The target is the Peptidase S24/S26A/S26B/S26C domain-containing protein from Kushneria, and the sequence given may be a single domain of it.

Target sequence: MRVAYRMPMPTMLPRGEQDLAYNLGAERWQQFFAPHSHLTFLAEVVQDDEAIDPWQEGDWLVVDHSLSLRDGVLVVVNVDEAFYVYRYAHRINVPVLEGLDGQLWTGDLTNVEMVGVVSHRVQKMY

Starting minibinder sequence: SNANPTPEEQEKIEIARAEYRALRYQLINMATRKKSKEFKRELRAVRQKYAKSFASRDLGEVLRAAREASRELLAIKRKYSRQ

All structures and binding outcomes described here are computational predictions, and none comes from an assay.

The first design changes the binder's Ala22 to Asn and Phe39 to Leu. Ala22, on helix 1, only grazes the target's Tyr5, and Phe39, on helix 2, makes no lasting contact. With these mutations, the binder is predicted to bind less readily than the starting sequence, which serves as the template. Asn22 rests against Tyr5 and Leu39 stays off the target, while the binder's Lys40 loses its hydrogen bond to the backbone of target Glu81. Either mutation could be responsible, and the contacts do not say which.

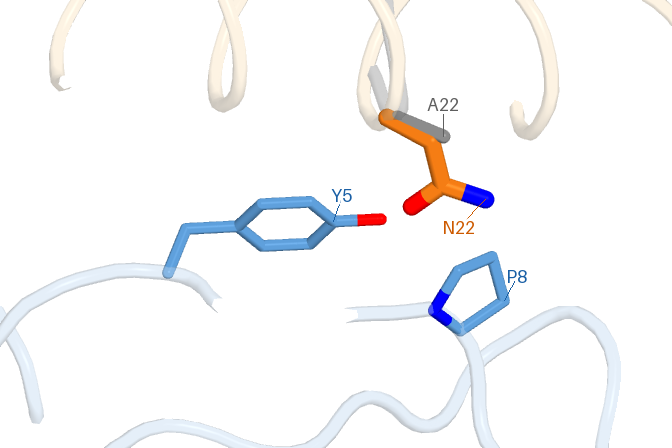
Ala22 to Asn beside target Tyr5 and Pro8, with the old side chain in gray, the new one in orange and the target's residues in blue. Only one of the repeated predictions is pictured each time, with dashes for its possible hydrogen bonds; the text follows the consensus of the predictions, so the two can differ.

The next design changes Tyr25 to Gly on helix 1, where the tyrosine packs against the target's Tyr5, Phe41, Phe83 and Val115. Predicted binding falls far below that of the template, and the complex cannot be modelled with confidence. Glycine probably leaves this largely aromatic patch uncovered, and its flexibility may also weaken the helix.

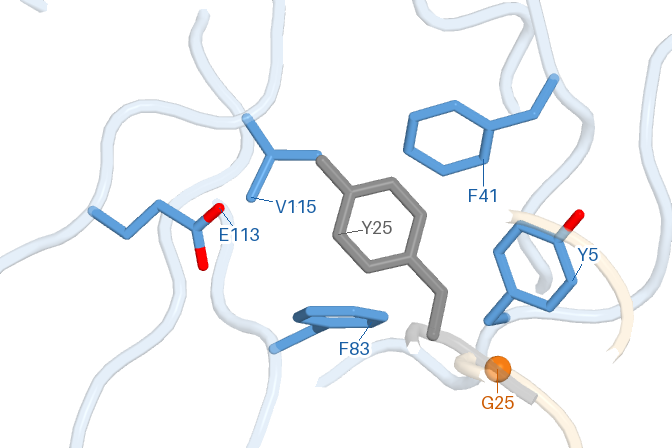
Tyr25 to Gly, shown with target Tyr5, Phe41, Phe83, Glu113 and Val115.

On helix 2, Arg44 lies against Glu81 in a target loop, and this design changes it to Ile. With the template as the baseline, the mutation lowers predicted affinity. Ile44 still touches Glu81, and the binder's Tyr25 gains a hydrogen bond to target Glu113. The likely cost is the loss of a positive charge beside a loop that carries both Asp80 and Glu81.

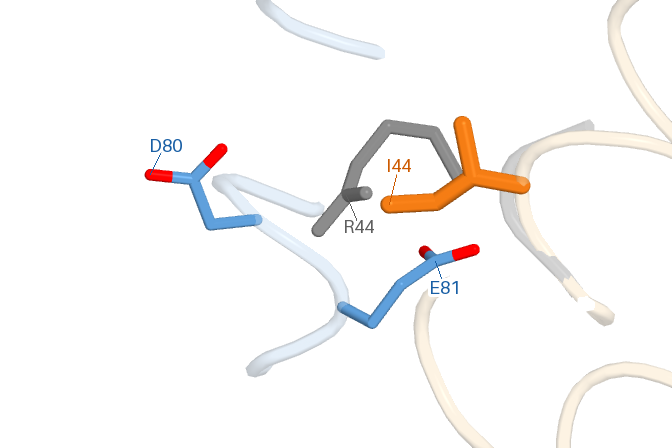
Arg44 to Ile next to target Asp80 and Glu81.

Lys40 to Glu alters a helix 2 residue that packs against the target's Glu81 and hydrogen bonds to its backbone. The binder is now expected to bind much less readily, and no reliable pose emerges. Glutamate cannot donate the same hydrogen bond, and the acidic loop presumably repels it.

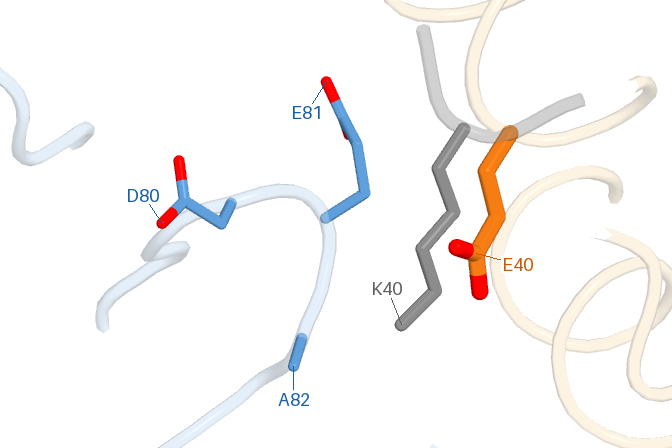
Lys40 to Glu with target Asp80, Glu81 and Ala82.

Glu8 to Ala lies early in helix 1, at a position with no persistent target contact. Computed binding goes up relative to the template, and this design takes its place. Ala8 does not reach the target either, and the binder's Lys40 loses its hydrogen bond to the Glu81 backbone, so the contacts do not explain the gain. Alanine's preference for helices, or one less negative charge facing an acidic site, might contribute.

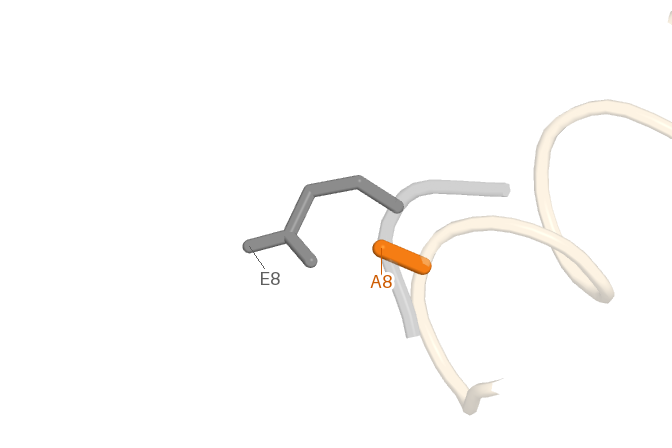
Glu8 to Ala, with no target residue close enough to be drawn.

The next design, which carries Ala8 forward, combines Ile28 to Glu with Thr32 to Val on helix 1. Ile28 packs against the target's Glu81 and Phe83, while Thr32 brushes Arg2 and Glu81. Measured against the template's prediction, the pair lowers computed affinity sharply. Glu28 hydrogen bonds to target Asn78 but brings its charge close to Glu81, and Val32 makes only glancing contacts. On the binder, Tyr25 engages target Glu113, whereas Arg44 no longer packs on Glu81 and Arg47 loses its salt bridge to it. A disturbed hold on the acidic loop may underlie the loss, though neither mutation can be singled out.

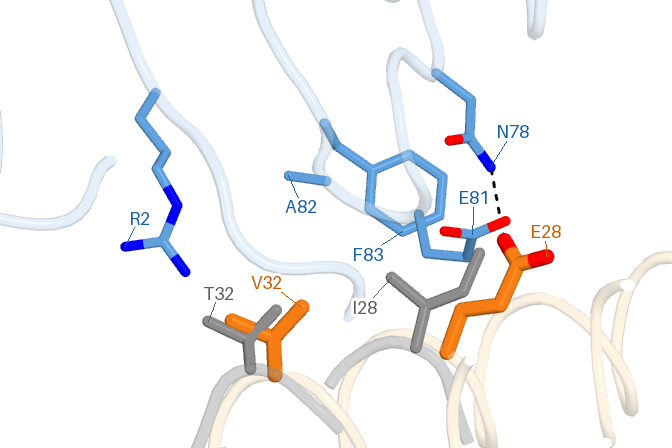
Ile28 to Glu and Thr32 to Val among target Arg2, Asn78, Glu81, Ala82 and Phe83.

Arg21 to Met and Asn29 to Ser both fall on helix 1. Arg21 lies against His65 in a target loop, and Asn29 packs on the target's Tyr5 and hydrogen bonds to its backbone. The resulting binder is predicted to bind far less readily and has no dependable pose. Methionine lacks arginine's charged tip and serine has less reach than asparagine, so the helix may be loosened at either site.

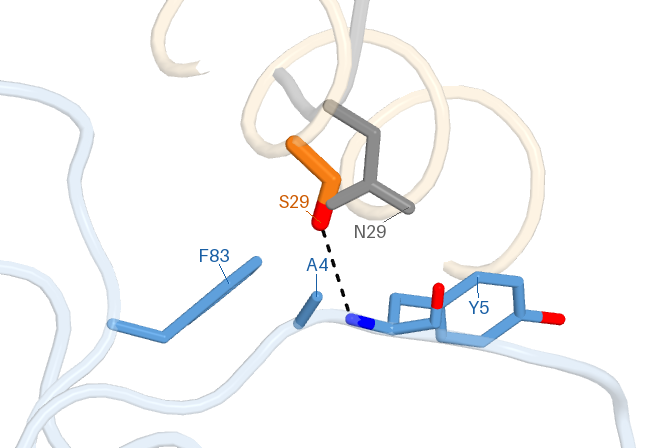
Asn29 to Ser with target Ala4, Tyr5 and Phe83.

Another design on helix 1 pairs Ala22 to Asn with Arg24 to Ala. Ala22 scarcely meets the target's Tyr5, whereas Arg24 forms a salt bridge with Glu113 on a target strand. Modelled binding is far down on the template. Asn22 hydrogen bonds to Tyr5 and packs against it and Pro8, but Ala24 has no steady contact. The binder's Tyr25 trades Phe41 for Glu113, Lys40 regains its backbone bond to Glu81, and Arg47 loses its own bridge to Glu113. Leaving that glutamate without its arginine partners is a plausible cause, although Asn22 has now appeared in two weaker predictions and may share the blame.

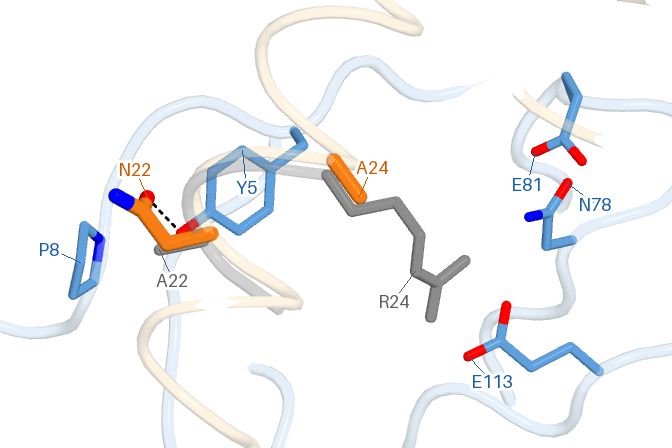
Ala22 to Asn and Arg24 to Ala with target Tyr5, Pro8, Asn78, Glu81 and Glu113.

On helix 2, Leu43 to Asp is combined with Arg44 to Lys. Leu43 just reaches the target's Glu81, and in the current template Arg44 packs against Glu81 and forms a salt bridge with Asp80. From that baseline, the mutations reduce predicted affinity. Lys44 keeps the bridge and the packing, the binder's Lys40 also pairs with Asp80, and its Thr32 bonds to the Glu81 backbone. Asp43, however, sets a negative charge against Glu81. That repulsion is the more obvious suspect, but its effect is not separated from that of the lysine.

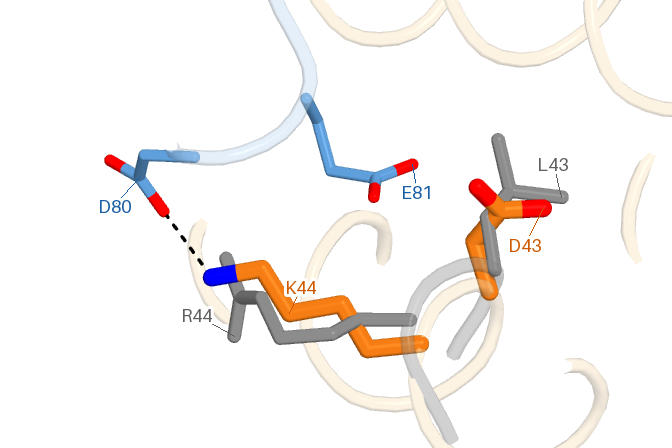
Leu43 to Asp and Arg44 to Lys beside target Asp80 and Glu81.

Arg47 to Glu reverses the charge of a helix 2 residue that forms salt bridges with the target's Glu81 and Glu113. The binder is now computed to bind much less readily. Glu47 makes no stable contact. Elsewhere on the binder, Arg24 picks up a bridge to Glu81, Tyr25 bonds to Glu113, and Lys40 comes near the like charge of target Arg2. These adjustments apparently cannot replace a cation that spans the target's glutamates.

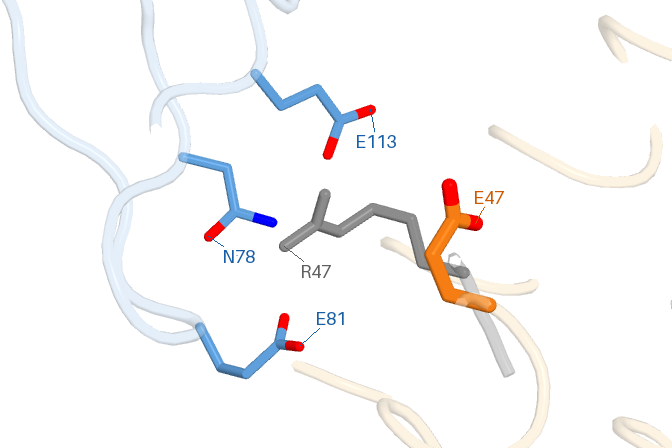
Arg47 to Glu with target Asn78, Glu81 and Glu113.

The next design joins Ile28 to Glu with Arg33 to Glu on helix 1. Ile28 rests on the target's Glu81 and Phe83, and Arg33 has no regular partner. Predicted binding rises above that of the template, so both mutations are carried forward with Ala8. Glu33 forms a salt bridge with Arg6 on a target strand, and Glu28 again hydrogen bonds to Asn78 while sitting close to Glu81. The binder's Tyr25 gains packing and a hydrogen bond with Glu113, and Asn29 settles against Ala4. Lost are the contacts of binder Ile15 with His38 and Tyr25 with Phe41, along with the bridge from Arg47 to Glu81. Turning a positive charge near Arg6 into a complementary one plausibly helps, but neither mutation is tested alone. Since Glu28 fared poorly in the prediction with Val32, its value seems to depend on what accompanies it.

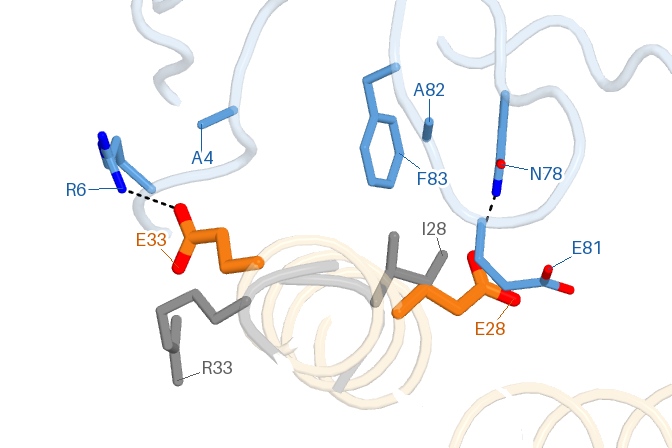
Ile28 to Glu and Arg33 to Glu with target Ala4, Arg6, Asn78, Glu81, Ala82 and Phe83.

Arg21 to Thr changes only the helix 1 residue that packs against the target's His65. With the new template as the baseline, the mutation greatly lowers predicted affinity, and the binder cannot be placed with confidence. Together with the earlier methionine design, this suggests that arginine's combination of length and charge matters here, more than its modest contact would imply.

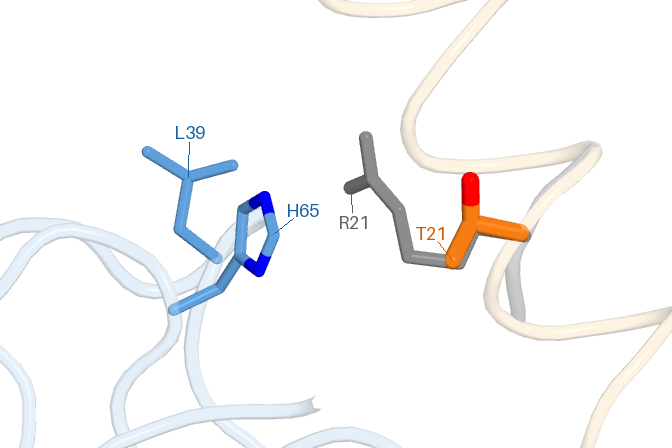
Arg21 to Thr, laid onto the earlier design's pose, with target Leu39 and His65.

Arg24 to Leu is next combined with Asn29 to Ser. Arg24 bridges to the target's Glu113, while Asn29 packs against Ala4 and Tyr5 and bonds to the Tyr5 backbone. This binder is expected to bind far less readily. Ser29 keeps the hydrogen bond and the Ala4 contact but no longer packs on Tyr5, and Leu24 finds no steady partner. The binder's Ile15 meets His38 and its Ala22 meets Tyr5 and Pro8, while Arg44 loses its bridge to Asp80. As with Ala24, the missing charge opposite Glu113 is a likely factor, though the smaller serine may add to the loss.

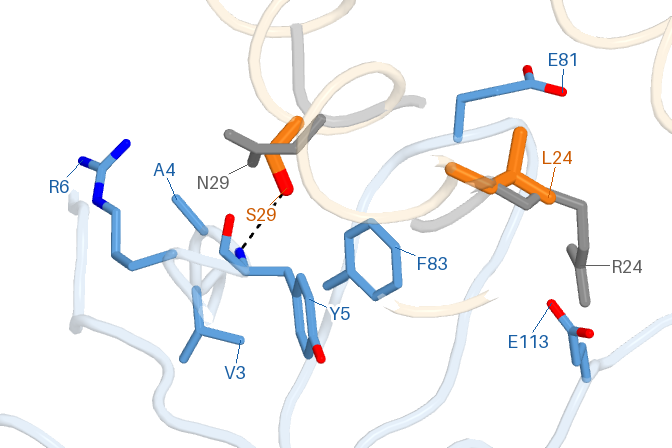
Arg24 to Leu and Asn29 to Ser with target Val3, Ala4, Tyr5, Arg6, Glu81, Phe83 and Glu113.

Tyr25 to Ile replaces a ring that now packs against the target's Tyr5, Phe83, Glu113 and Val115 and hydrogen bonds to Glu113. Computed binding drops steeply from the template. Ile25 retains the hydrophobic partners but loses Glu113, and the pose shifts. The binder's Ala18 and Arg21 make new contacts with His65 and its Glu19 meets Leu39, while Gln26 leaves Tyr5 and Glu28 loses its bond to Asn78. Taken with the glycine result, this suggests that hydrophobicity alone is insufficient, and that tyrosine's flat ring, and perhaps its hydroxyl, holds the helix in position.

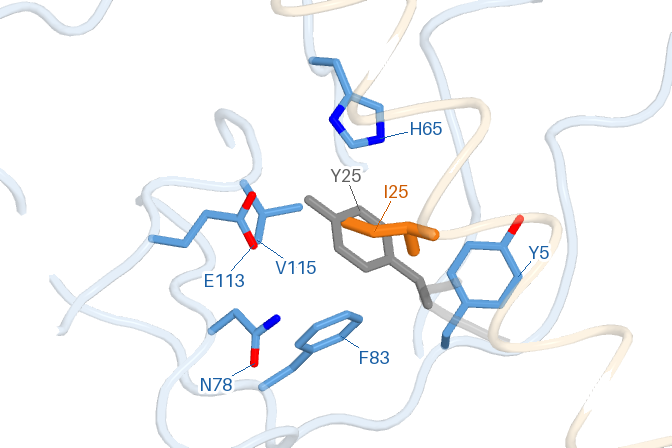
Tyr25 to Ile with target Tyr5, His65, Asn78, Phe83, Glu113 and Val115.

Arg24 to Asn is a lone mutation of the helix 1 residue that pairs with target Glu113. Relative to the template, it lowers predicted affinity by a wide margin and yields no trustworthy pose. Asparagine is polar, but short and neutral. The result agrees with the alanine and leucine designs and supports the inference that this position needs a long, positively charged side chain.

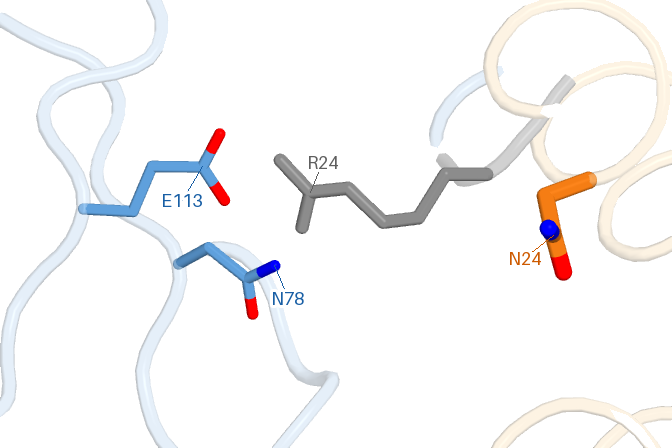
Arg24 to Asn near target Asn78 and Glu113.

A further design changes Ala18 to Gly and returns Glu28 to Ile. On helix 1, Ala18 packs against His38 in a target loop, and Glu28 bonds to Asn78 and lies against Glu81. The binder is now predicted to bind much less readily. Gly18 loses His38, and Ile28 packs on Glu81 and Phe83 as it originally did. The binder's Tyr25 recovers Phe41 at the expense of packing on Glu113, while Thr32 and Lys40 lose their hydrogen bonds to the backbone of Glu81 and Asp80, respectively. Earlier templates tolerated Ile28, which casts suspicion on the helix-weakening glycine, but the reversion may also have a cost.

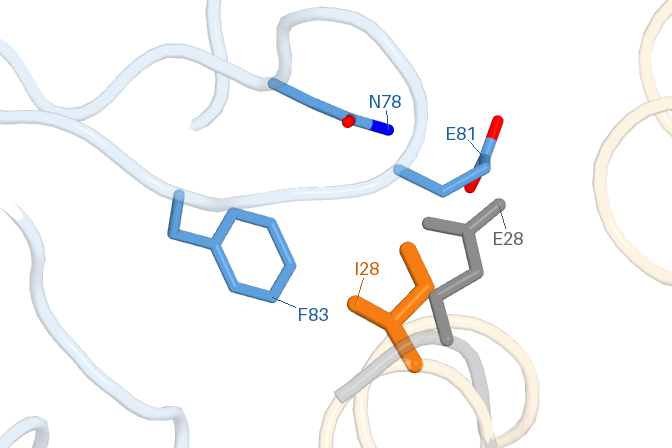
Glu28 to Ile with target Asn78, Glu81 and Phe83.

Glu28 to Arg reverses the charge of the residue that bonds to target Asn78 and sits close to the like charge of Glu81. Modelled binding is far lower than for the template, with no convincing pose. Charge pairing with Glu81 alone would suggest the opposite. Because both isoleucine and glutamate can be accommodated here, arginine may simply be too long, or may be repelled by the binder's own arginines around this site.

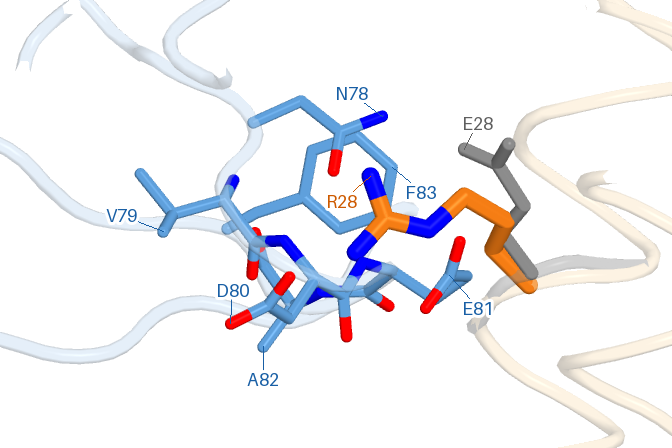
Glu28 to Arg, laid onto the earlier design's pose, with target Asn78, Val79, Asp80, Glu81, Ala82 and Phe83.

Ala18 to Met and Glu33 to Trp alter widely separated points on helix 1. Ala18 lies against the target's His38, and Glu33 forms the salt bridge with Arg6. Against the template, the pair lowers predicted affinity severely, and the arrangement of the complex becomes uncertain. Methionine may crowd His38, and tryptophan gives up the charge pairing, but their contributions cannot be separated.

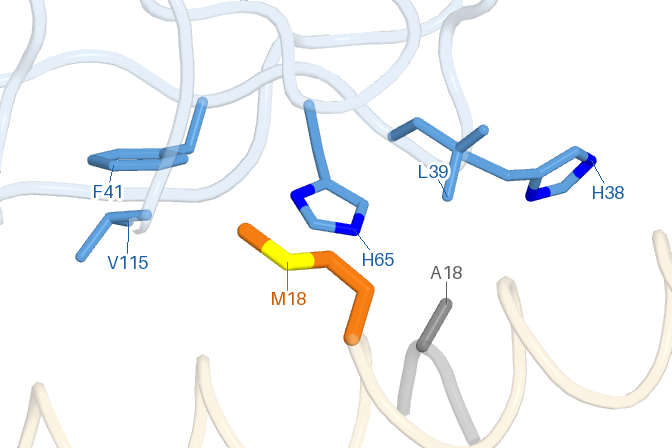
Ala18 to Met with target His38, Leu39, Phe41, His65 and Val115.

The best design overall carries Glu8 to Ala, Ile28 to Glu and Arg33 to Glu. It is predicted to bind far better than the starting minibinder, and its interface is modelled with confidence.

Best binder sequence: SNANPTPAEQEKIEIARAEYRALRYQLENMATEKKSKEFKRELRAVRQKYAKSFASRDLGEVLRAAREASRELLAIKRKYSRQ

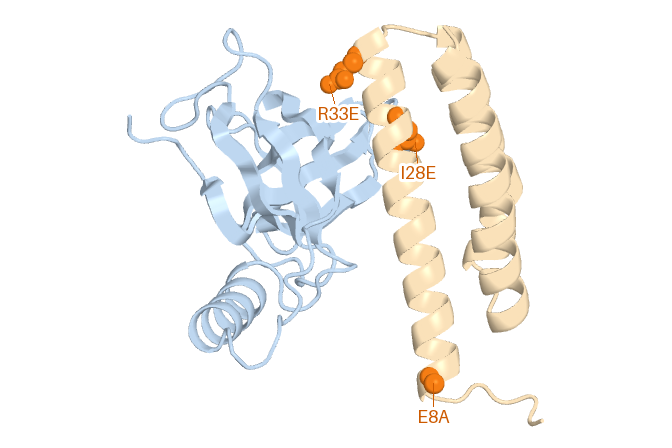
The whole final complex, with the target in pale blue, the binder in pale orange and the side chains that differ from the start as orange spheres.

For this target, the predictions favor an aromatic anchor flanked by well-placed charges. Binder position 25 calls for tyrosine, which covers the target's Tyr5, Phe83 and Val115 and bonds to Glu113. Arginines at 24 and 47 complement Glu113, Lys40 and Arg44 hold the acidic loop at Asp80 and Glu81, and Arg21 is preferred against His65. Single mutations that remove or reverse these positive charges all weaken predicted binding.

The remaining preferences are less certain, as they rest mostly on paired mutations. They are glutamate at binder position 33 opposite target Arg6, glutamate at 28 toward Asn78 in that same background, Asn29 along the Tyr5 strand, Thr32 by the Glu81 backbone, and a small alanine at 18 against His38. Away from the interface, Ala8 is favored for reasons the contacts leave open. The predictions argue against acidic residues on the face of helix 2 that meets the target, arginine at 28, and glycine at the contact positions tried on helix 1.